The target is a STAS/SEC14 domain-containing protein from Comamonadaceae.

Target sequence: MFSVGISRASHLLLICTGAPRFNDFMALVDLAAALSRREGWTRILVDCVSVPATFDPDELVSIGQYAGATLGGTRVAIVVPDEKRYDATRSAANSAGGRLRYFTNHLDAAHWLM

Starting nanobody, numbered sequentially along the chain: EVQLQASGGGLVQPGGSLRLSCAASGITFSFRMTSWYRQAPGKQREVVATIIRDGRTNYQDSVEGRFTISRDMAKNTVYLQMNSLKPEDTAVYFCNALDPDGSGKFYWGQGTQVTVSS

Every structure and every change in binding described here is computed, not measured.

Round 1 pairs Arg32Tyr in the binder's CDR1 with Pro100Val in CDR3, and this form is predicted to grip the target less tightly than the starting nanobody. One mutation trades a positive charge for an aromatic ring, and the other frees the backbone from proline's constraint. Neither design settles into a credible pose, so contacts cannot explain the result. The starting nanobody remains our working design.

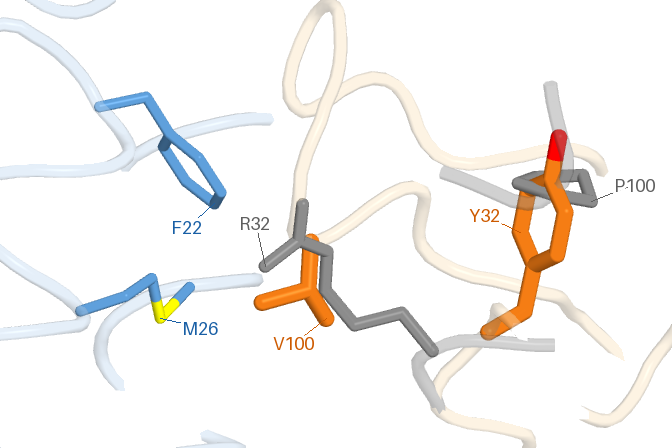
Arg32Tyr and Pro100Val near target Phe22 and Met26, with the designs superimposed, old side chains gray, new ones orange and target residues blue. In every panel, a dashed line is a polar contact in that particular model; some don't hold up in repeat predictions, and the text doesn't count them.

Round 2 tries Ser35Gly in CDR1, and predicted binding is impaired. Glycine removes a small hydroxyl side chain and loosens the backbone, but the binder's placement stays uncertain.

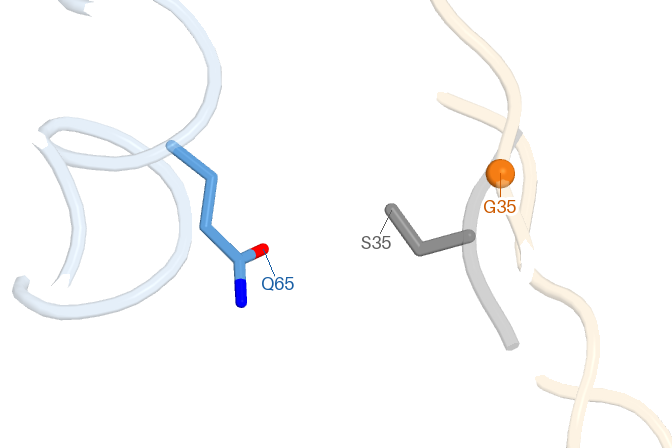
Ser35Gly beside target Gln65.

Round 3 combines Ser35Tyr with Gly102Ala in CDR3, which seems to hurt binding in the model. Both mutations add bulk, yet no dependable interface emerges, and we cannot separate their effects.

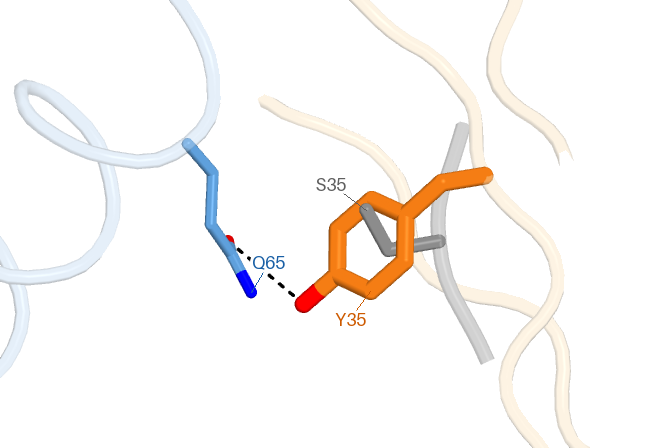
Ser35Tyr beside target Gln65.

In round 4, the form carrying Arg32Tyr and the CDR3 mutation Gly104Asp is predicted to hold the target less tightly. The pair makes the binder more negative and leaves its pose unresolved. Both pairings of Tyr32 have now lost, though it has not been tested alone.

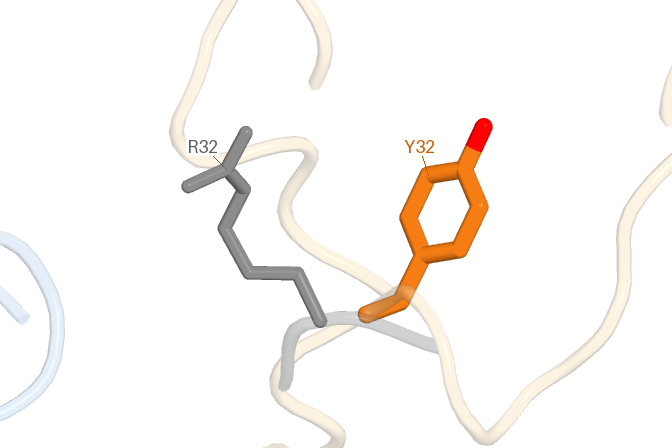
Arg32Tyr in the superimposed designs, with no target residue close enough to draw.

Round 5 makes Phe106Trp in CDR3, and computed binding suffers. The aromatic side chain grows, with no trustworthy contact before or after.

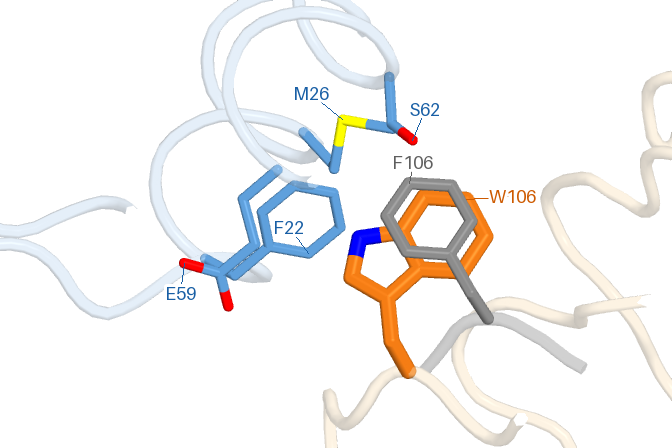
Phe106Trp with target Phe22, Met26, Glu59 and Ser62.

Round 6 brings Leu98Gly, also in CDR3, which appears to weaken modelled binding. It deletes a hydrophobic side chain, but without a reliable pose we cannot say what that side chain touched.

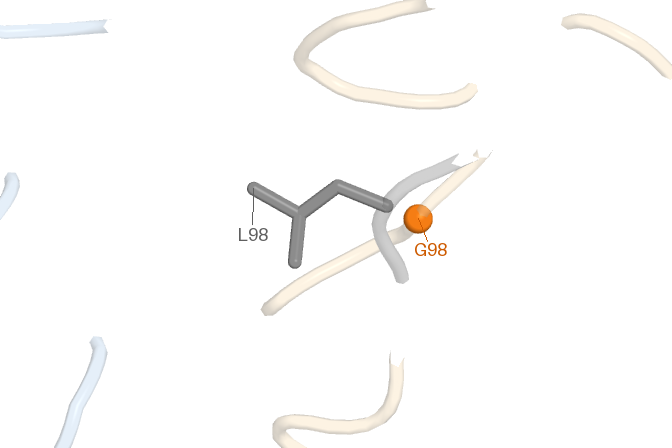
Leu98Gly in the superimposed designs, with no target residue within drawing range.

The Met33Asn form in round 7 has a looser predicted grip. A flexible, nonpolar CDR1 residue becomes a short amide, and the docking is still too uncertain to supply a reason.

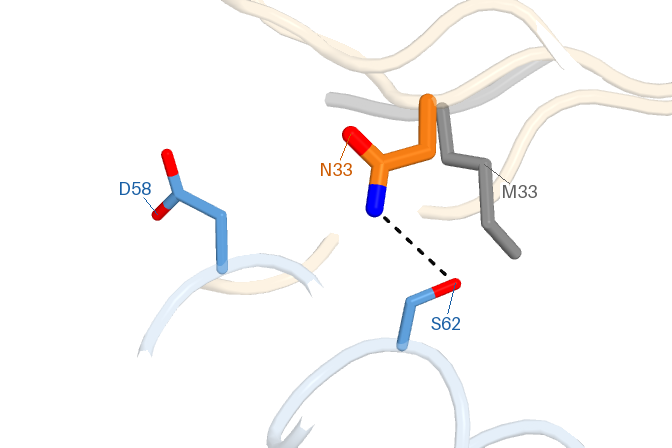
Met33Asn near target Asp58 and Ser62, with the designs superimposed.

Under Ser35Lys, in round 8, predicted binding is impaired. Again no convincing pose appears. Removing the serine side chain and replacing it with a long cation have both failed to help, as has a ring in combination with another mutation.

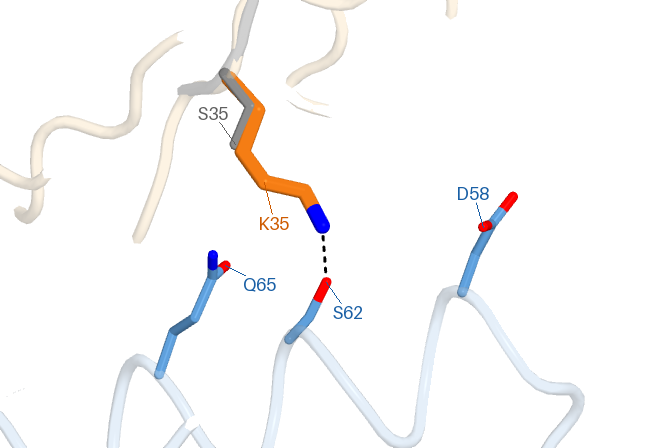
Ser35Lys near target Asp58, Ser62 and Gln65, with the designs superimposed.

Round 9 tries Phe106Asn, which seems to help binding in the model. A credible pose now appears, with the binder's Asn106 hydrogen-bonded to Gln65 on a target helix. An amide can both donate and accept hydrogen bonds, making it a natural partner for glutamine. Since tryptophan lost here, we can infer that this position suits a compact polar group better than a large ring. Phe106Asn enters the working design.

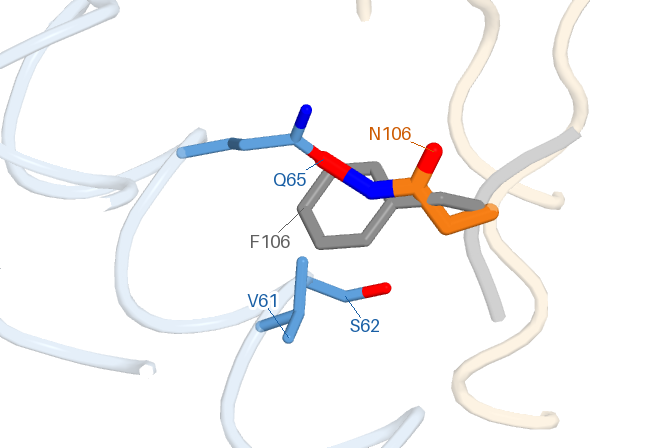
Phe106Asn with target Val61, Ser62 and Gln65.

In round 10, the form with Leu98Thr and Gly104Asp is predicted to grip far less tightly. In the working design, Leu98 rests against target Ser62 and Tyr66, and the backbone of Gly104 hydrogen-bonds to that same serine. The variant has no dependable pose. Threonine offers less nonpolar surface, and aspartate may disturb a backbone shape that glycine allows, so either could be responsible.

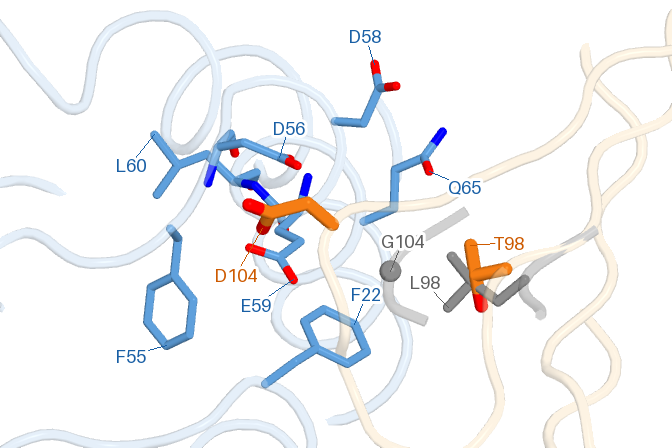
Leu98Thr and Gly104Asp in the superimposed designs, with target residues including Phe22, Asp58, Glu59 and Gln65.

Round 11 combines Pro100Val with Lys105Arg in CDR3, and predicted binding is greatly improved. Pro100 had no consistent partner, whereas Val100 packs against the ring of target Tyr66. Lys105 only grazed target Ser62, and Arg105 makes no lasting contact.

The interface also shifts elsewhere. Binder Arg53 in CDR2 gains a salt bridge to target Asp30 and a hydrogen bond to Tyr66, while binder Arg32 leaves that tyrosine. Framework Arg45 gains a backbone hydrogen bond with target Ser95. Valine's new packing is a tempting explanation, but the mutations arrive together, and Pro100Val was part of a losing pair in round 1. Both are carried forward.

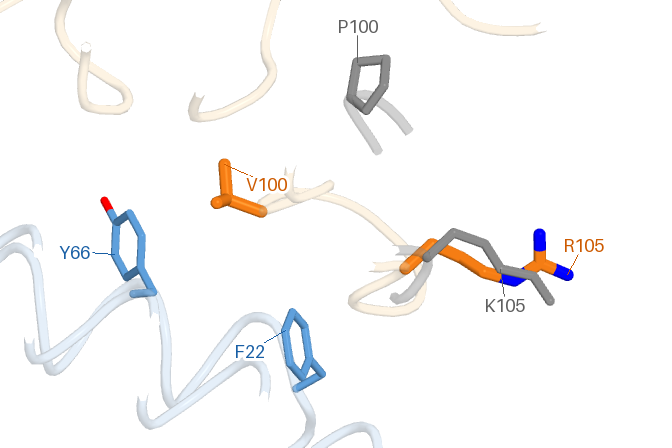
Pro100Val and Lys105Arg with target Phe22 and Tyr66, with the designs superimposed.

Round 12 introduces Gly104Trp, which seems to hurt modelled binding badly. The pose becomes unreliable, and with it the backbone hydrogen bond from Gly104 to target Ser62. This single mutation suggests that the loop needs glycine's small size or flexibility to approach the helix, a reading that also fits the variants containing Asp104.

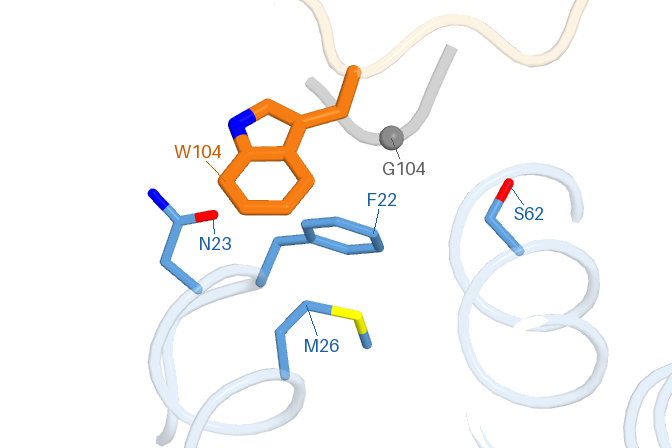
Gly104Trp in the superimposed designs, with target Phe22, Asn23, Met26 and Ser62.

The round 13 form, with Asp99Glu and Val100Gln in CDR3, has a much weaker predicted grip. Asp99 brushed target Phe22, while Glu99 finds no steady partner. Gln100 gives up valine's packing on target Tyr66 and only skims Asn23.

Binder Arg32 moves back onto target Tyr66 and also meets Met26, but more distant contacts disappear: binder Tyr37 with target Ala96, binder Arg45 with target Ser95, and the salt bridge from binder Arg53 to target Asp30. The loop change plausibly shifts the whole nanobody, and we keep the working design.

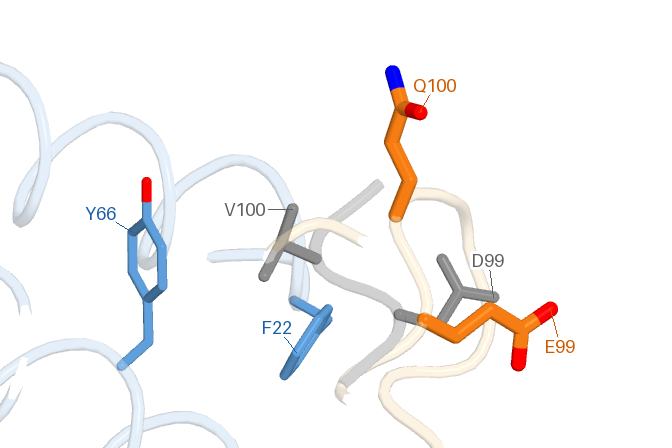
Val100Gln and Asp99Glu with target Phe22 and Tyr66.

Round 14 makes Arg53Tyr and Asn106Asp, under which computed binding is severely impaired. Arg53 had paired with target Asp30 while both hydrogen-bonding to and lying against Tyr66, and Asn106 had bonded to target Gln65. No credible pose survives. Tyrosine cannot form the salt bridge, and aspartate replaces a neutral amide with a charge that cannot donate a hydrogen bond. Either loss could matter.

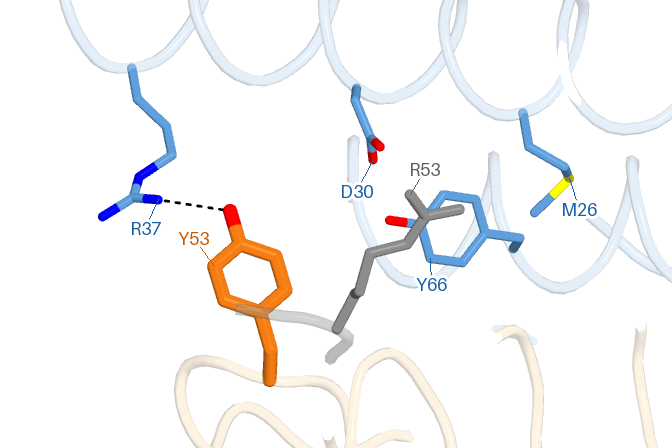
Arg53Tyr with target Met26, Asp30, Arg37 and Tyr66.

Round 15 pairs Val100Ser with Gly102Leu, which appears very harmful to predicted binding. Beforehand, Val100 packed on target Tyr66 and Gly102 lightly touched target Phe22 and Asn23. Afterwards the binder cannot be placed reliably. Serine sheds nonpolar surface, and leucine may crowd the loop. Both polar replacements for Val100 have lost, although each came with a second mutation.

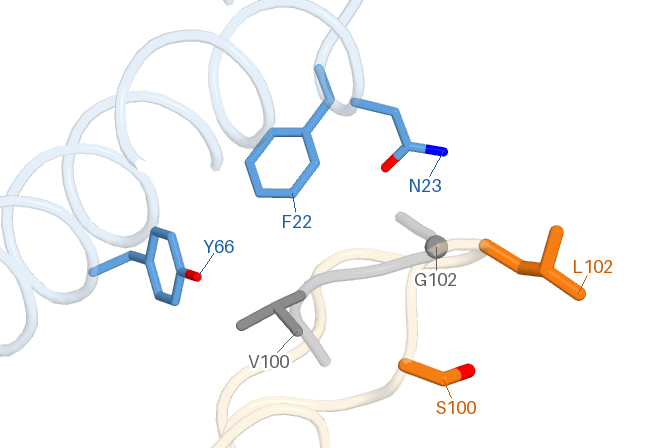
Val100Ser and Gly102Leu in the superimposed designs, with target Phe22, Asn23 and Tyr66.

In round 16, the form with Thr28Ser in CDR1 and Ile52Gln in CDR2 is predicted to grip more tightly. Position 28 has no steady target contact with either residue. Ile52 packed on target Ala69, whereas Gln52 hydrogen-bonds to the neighbouring Thr70, and Val100 gains packing on target Met26.

There are losses too. Binder Met33 leaves target Gln65, binder Arg56 stops packing on target Arg37, and binder Asn58 loses its hydrogen bond to the backbone of target Ala69. Glutamine's fit with the threonine hydroxyl is the likelier source of the gain, though it is not tested alone. Both mutations join the working design.

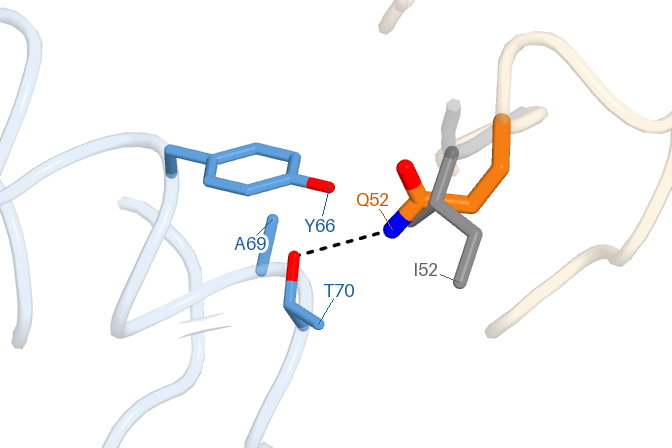
Ile52Gln with target Tyr66, Ala69 and Thr70.

Round 17 tries Leu98Tyr, and predicted binding is sharply impaired. Leu98 nestles against target Ser62, Gln65 and Tyr66, but with tyrosine there is no dependable pose. The longer, rigid ring probably does not fit. Glycine also lost here, as did threonine in a pair, which suggests a need for a medium-sized aliphatic side chain.

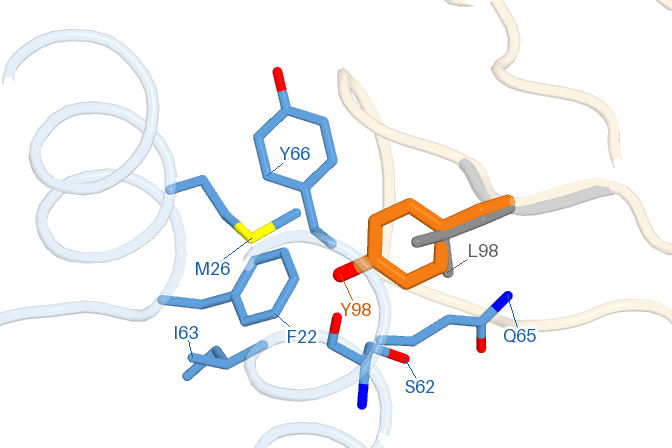
Leu98Tyr in the superimposed designs, with target residues including Ser62, Gln65 and Tyr66.

The best design overall is therefore the one from round 16, carrying Thr28Ser, Ile52Gln, Pro100Val, Lys105Arg and Phe106Asn. Its predicted binding is far better than the starting nanobody's, and its interface is modelled with confidence.

Final sequence: EVQLQASGGGLVQPGGSLRLSCAASGISFSFRMTSWYRQAPGKQREVVATIQRDGRTNYQDSVEGRFTISRDMAKNTVYLQMNSLKPEDTAVYFCNALDVDGSGRNYWGQGTQVTVSS

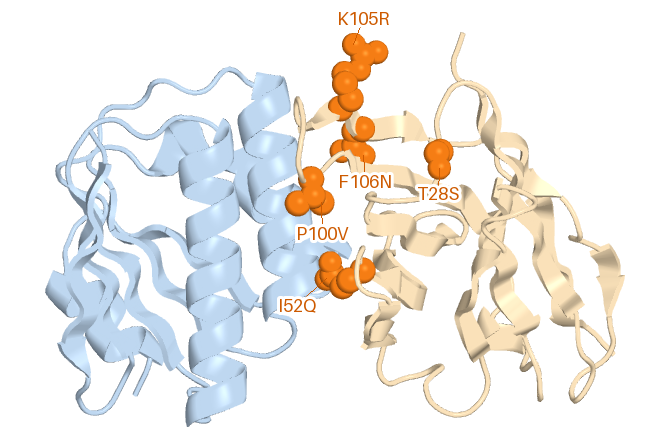
The whole final complex, with the target pale blue, the binder pale orange and side chains that differ from the start as orange spheres.

What does this target want from a binder? The predictions favor nonpolar side chains of moderate size around the helix bearing target Ser62, Gln65 and Tyr66. Binder Leu98 packs on all three, Val100 lies against target Tyr66 and Met26, and Met33 meets target Tyr66 and Ala69.

Around that core, they favor well-matched polar partners: asparagines at binder positions 96 and 106 for target Gln65, glutamine at 52 for target Thr70, and arginine at 53 for target Asp30 and Tyr66. Glycine at binder position 104 bonds to target Ser62 through its backbone. The framework contributes too, with binder Tyr37 and Val47 packing on target Ser95 and Ala96, and Arg45 and Val47 making backbone hydrogen bonds with Ser95. Binder Arg56 sits near the like-charged target Arg37, a possible liability that remains untested.

The predictions argue against large rings at binder positions 98, 104 and 106, and against stripping away the side chain of Leu98. On the weaker evidence of paired mutations, they also discourage polar residues at 100, added bulk at 102, aspartate at 104 or 106, and giving up the positive charge at 53.